User: The target is an Htaa domain-containing protein.

Target sequence: MNDNTLFARIDRIAGLAWGVHTPFWEYIQRIPDGLVAVHNGAKILESGATFFPLDAASATAHELRFVGDLEFRGHNGMMAVTVQQPWLQCHGERWQLTIVDPFEPGSRMPIVDIELHDEATGTARLTESGTDLFMGNYNEGTLFDPVRIVWAEKDQDS

Starting minibinder: MTLRELIEETGREMAADAGDPDPDEYIAAAFRLAAEPPFQALFARIEALSGPERKFYEQTFRTVLKRRFLQ

Model: All structures and binding effects here are computed predictions, presumably reasonable but not measured.

User: Give me a call on the binder mutation V64L: keep, cut, or indifferent?

Model: Keep; predicted binding improves greatly. On binder helix 4, V64 touches only the target's M78, whereas leucine also reaches H75 and M79. The longer side chain probably fills this largely hydrophobic patch better. V64L enters the working design.

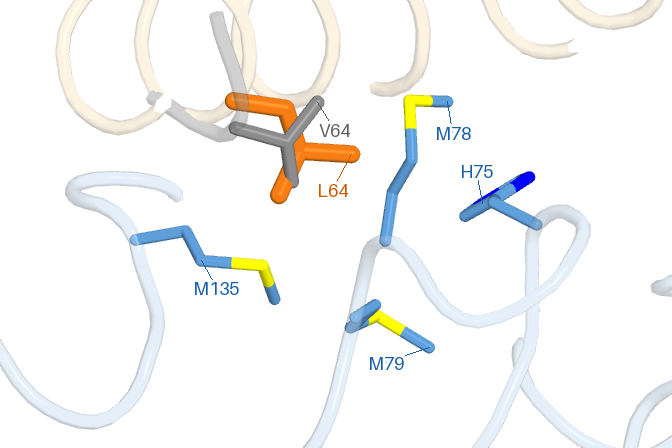
V64L, with the old side chain in gray, the new one in orange, and target residues H75, M78, M79 and M135 in blue. Here and below, any dashes link polar atoms that lie close in one sampled model; some don't hold up in repeat predictions, and the text doesn't count them.

User: Is F69Y an upgrade or a downgrade for binding?

Model: Neither; it is predicted to be a sideways move. This helix 4 position makes no lasting target contact with either ring, so the added hydroxyl seems to offer nothing. F69 stays.

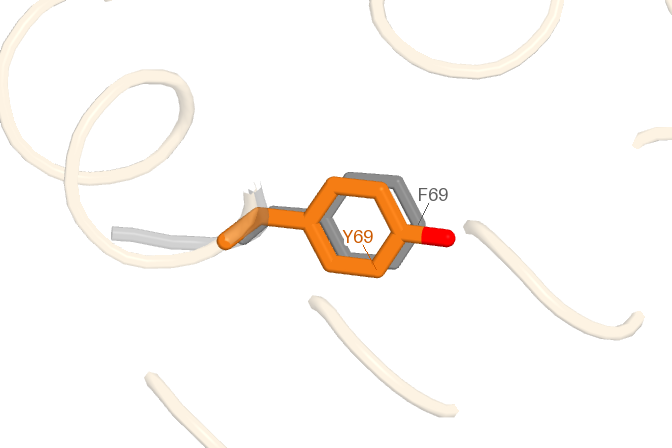
F69Y, with no target residue close enough to draw.

User: Does E53K cost us anything in binding?

Model: Yes, predicted binding falls sharply. E53, on helix 4, forms a salt bridge with the target's R30, and with lysine the binder has no reliable placement. Setting one positive charge against another is the likely cause. E53 stays.

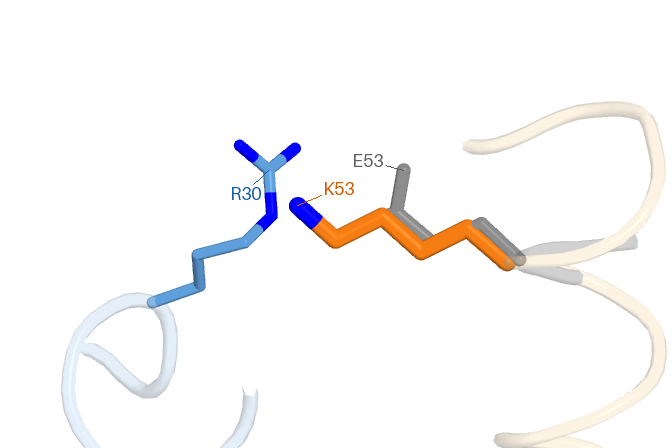
E53K laid onto the working design's pose, beside target residue R30.

User: Is T63N bad news for binding?

Model: Yes, modelled binding suffers badly. T63, on helix 4, rests against the target's M135 and hydrogen-bonds to its backbone. The variant yields no convincing complex. Asparagine can also hydrogen-bond, but presumably cannot match the fit of threonine's hydroxyl and methyl groups. T63 stays.

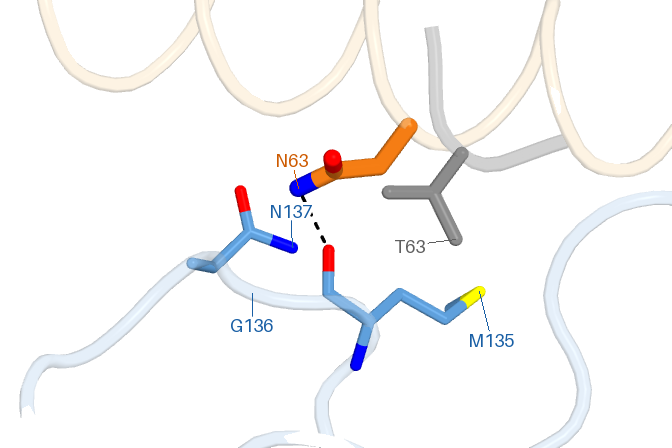
T63N, with target residues M135, G136 and N137.

User: Is binding lost with A29G?

Model: No, it is predicted to be preserved. Position 29 lies on helix 2, where neither alanine nor glycine engages the target. This round leaves the working design unchanged.

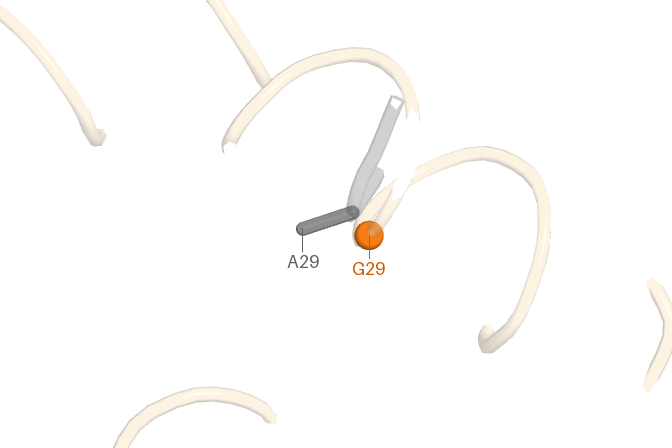
A29G, with no target residue within drawing range.

User: What about L64Y: keep, cut, or indifferent?

Model: Cut; predicted binding is far worse. L64 nestles against the target's H75, M78 and M79, while tyrosine leaves the binding arrangement uncertain. Valine seems too short for this site, and a rigid ring with a hydroxyl too bulky or polar. L64 stays.

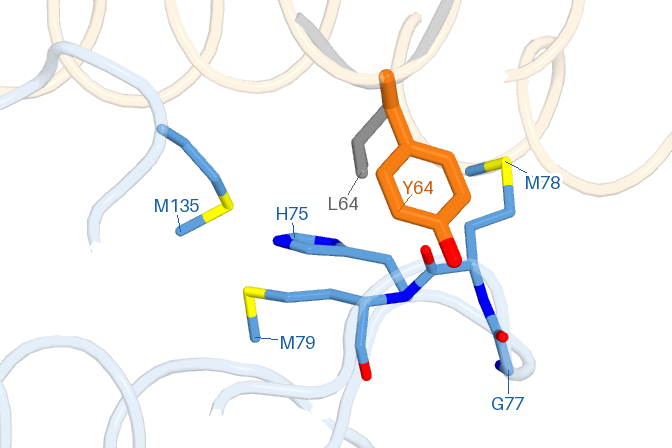
L64Y laid onto the working design's pose, with target residues H75, G77, M78, M79 and M135.

User: Is the P38I variant an upgrade or a downgrade?

Model: A large predicted downgrade. P38, on helix 3, lies against the target's M78, and the isoleucine variant cannot be placed with confidence. A branched hydrophobic chain may fit poorly where the compact ring sits, or alter the local backbone shape. P38 stays.

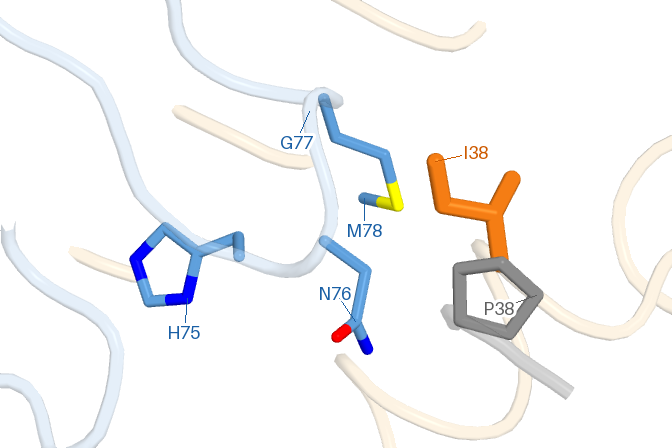
P38I, with target residues H75, N76, G77 and M78.

User: Does F43L cost any binding?

Model: No, it gains predicted binding. Neither residue at this helix 3 position holds a steady target contact, so the contacts don't explain the gain. An indirect effect on the binder's own packing is possible. F43L joins V64L in the working design.

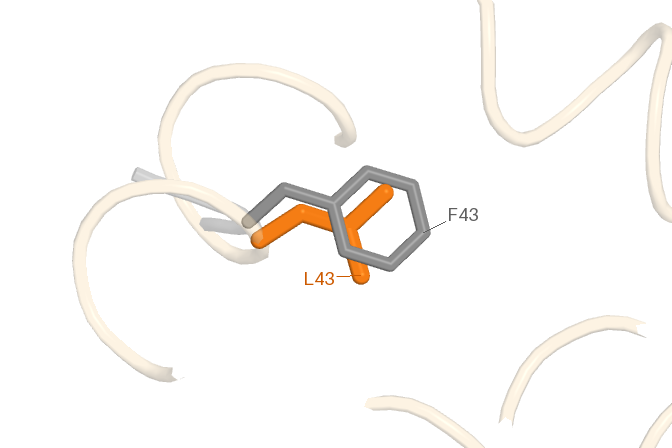
F43L, with no target residue near enough to show.

User: Real talk, is P38L bad news for binding?

Model: Yes, computed binding drops steeply. Proline's contact with the target's M78 gives way to an uncertain complex, as with isoleucine. Leucine suits helices well, so the trouble probably goes beyond isoleucine's branching next to the backbone. P38 stays.

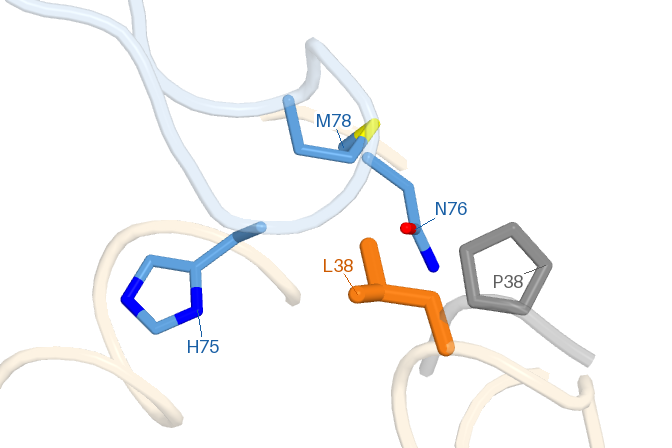
P38L, with target residues H75, N76 and M78.

User: Is binding lost with R67H?

Model: Yes, it is predicted to decline greatly. From helix 4, R67 leans on the target's F103 and hydrogen-bonds to the backbone of D132. Histidine maintains neither contact, probably because it is too short. R67 stays.

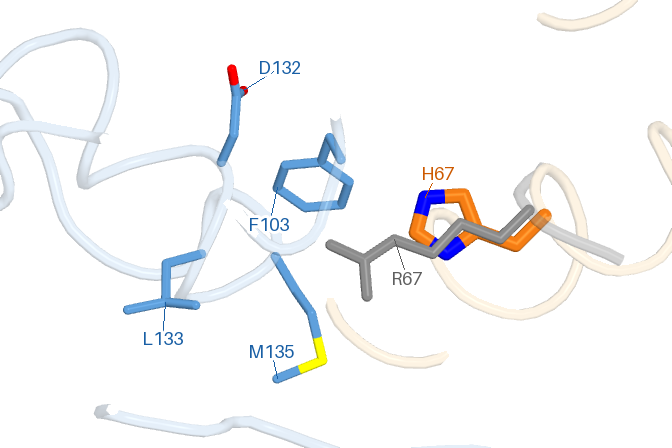
R67H, with target residues F103, D132, L133 and M135.

User: Your call on Y57E: keep, cut, or indifferent?

Model: Keep; predicted binding improves. Y57, on helix 4, sits against the target's Y27 and H75. Glutamate hydrogen-bonds to both while still nestling against Y27. Elsewhere, the binder's R45 gains contact with target P32, though its T60 loses a hydrogen bond to target Y27 and its L64 loses touch with target H75. The new interactions apparently outweigh those losses, and Y57E joins the working design.

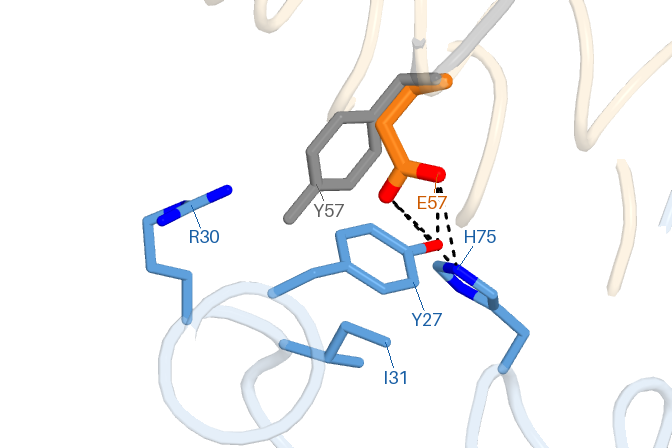
Y57E, with target residues Y27, R30, I31 and H75.

User: Would R45Q be an upgrade or a downgrade?

Model: Neither; modelled binding is about level. R45, on helix 3, touches the target's P32 and hydrogen-bonds to the backbone of R30. Glutamine keeps only the P32 contact, suggesting that the hydrogen bond adds little. R45 stays.

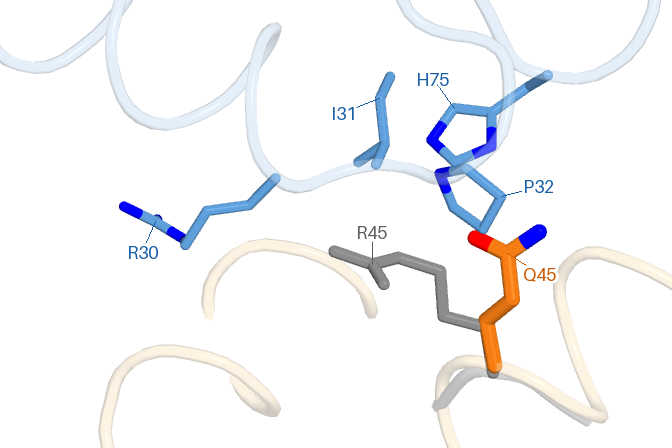
R45Q, with target residues R30, I31, P32 and H75.

User: Does R67E cost us anything?

Model: Yes, predicted binding weakens. Glutamate only grazes the target's F103 and loses the hydrogen bond to the D132 backbone. The binder's L42 also loses contact with target M78, while its L64 regains target H75. Together with histidine, this suggests the site needs arginine's reach and hydrogen-bond donors. R67 stays.

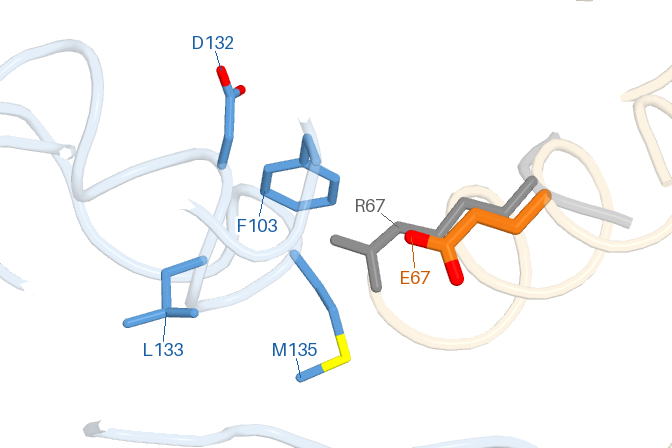
R67E, with target residues F103, D132, L133 and M135.

User: Is F39M bad news for binding?

Model: No, the prediction is neutral. Both side chains meet the target's M78 from helix 3, so a hydrophobic group seems sufficient without a ring. The binder's L64 regains contact with target H75, to no clear benefit. F39 stays.

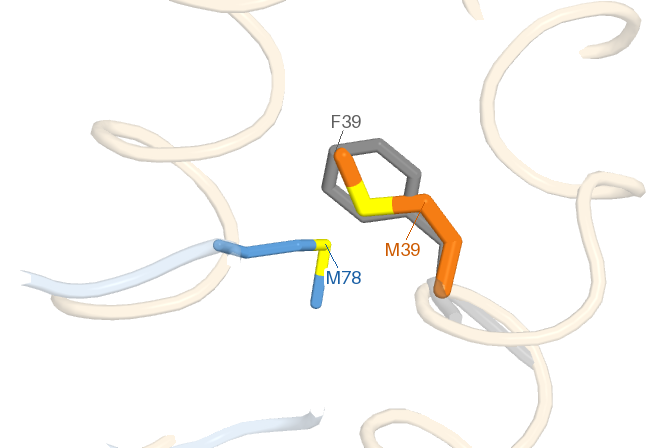
F39M, with target residue M78.

User: Do we lose binding with L33I?

Model: No, it is expected to hold. Neither isomer makes persistent contact with the target from this spot on helix 2, and the working design keeps L33.

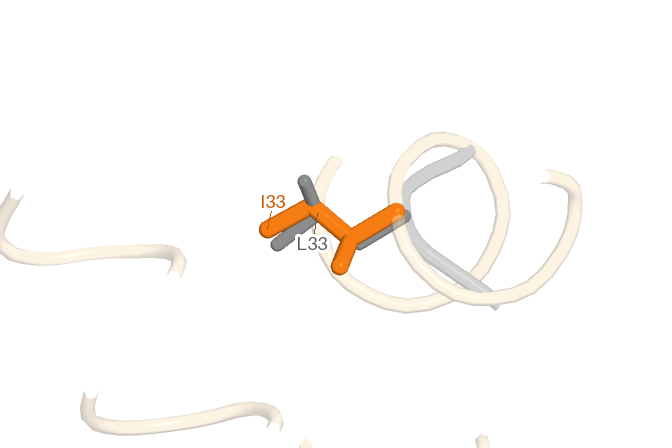
L33I, with no target residue close enough to appear.

User: And E57K: keep, cut, or indifferent?

Model: Cut; predicted binding worsens drastically. E57 hydrogen-bonds to the target's Y27 and H75, whereas lysine gives no dependable bound structure. Since neutral tyrosine is tolerated and glutamate does better, positive charge may be unwelcome here, perhaps because the target's R30 is nearby. E57 stays.

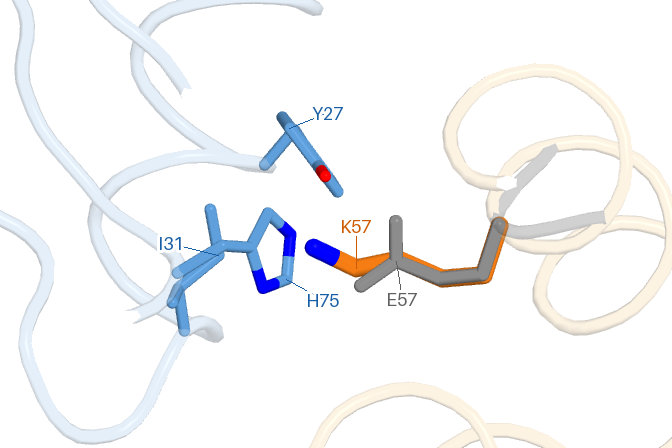
E57K laid onto the working design's pose, with target residues Y27, I31 and H75.

User: For binding, is P38E an upgrade or a downgrade?

Model: Neither; the predicted move is sideways. Glutamate keeps proline's contact with the target's M78 and adds N76. Proline therefore seems dispensable, and size alone cannot explain the isoleucine and leucine rounds. Perhaps a flexible, polar chain can turn its tip toward water where branched hydrophobic ones fit poorly, but the contacts don't settle this. P38 stays.

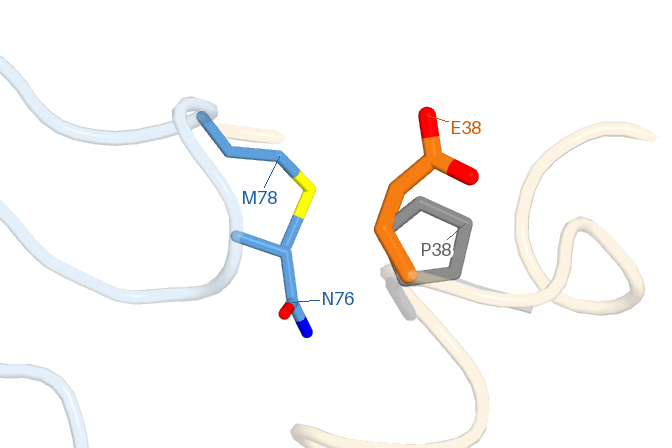
P38E, with target residues N76 and M78.

User: Which design comes out best overall?

Model: V64L+F43L+Y57E, which is predicted to bind far better than the start and has a confidently modelled interface.

Its sequence: MTLRELIEETGREMAADAGDPDPDEYIAAAFRLAAEPPFQALLARIEALSGPERKFEEQTFRTLLKRRFLQ

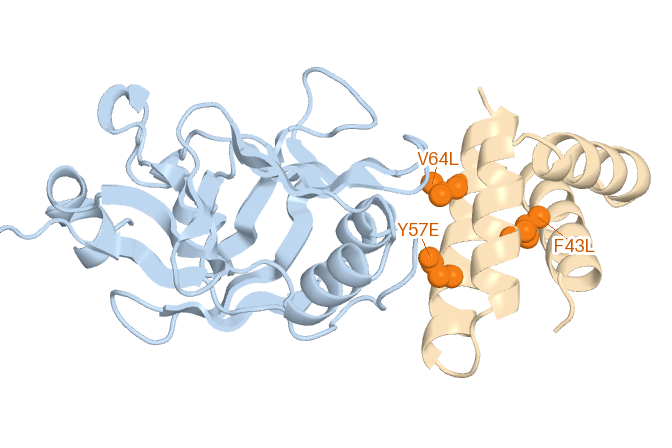
The whole final complex, with the target in pale blue, the binder in pale orange and the side chains of V64L+F43L+Y57E as orange spheres.

User: So what does this target want from a binder?

Model: The predictions favor an interface carried by binder helices 3 and 4, with P38, F39, L42 and L64 forming a hydrophobic cluster around the target's M78. Leucine is the best fit tried at 64, while 39 also accepts methionine and 38 glutamate. Leucine is preferred over phenylalanine at 43, without any steady target contact.

They also favor specific polar partners: glutamate at 53 for the target's R30, glutamate at 57 for its Y27 and H75, threonine at 63 for its M135, and arginine at 67 for its F103 and D132 backbone. The binder's F56, Q59 and T60 meet the target loop from M135 to Y138, though no mutation tests them.

The predictions argue against lysine at 53 or 57, asparagine at 63, tyrosine at 64, histidine or glutamate at 67, and isoleucine or leucine at 38.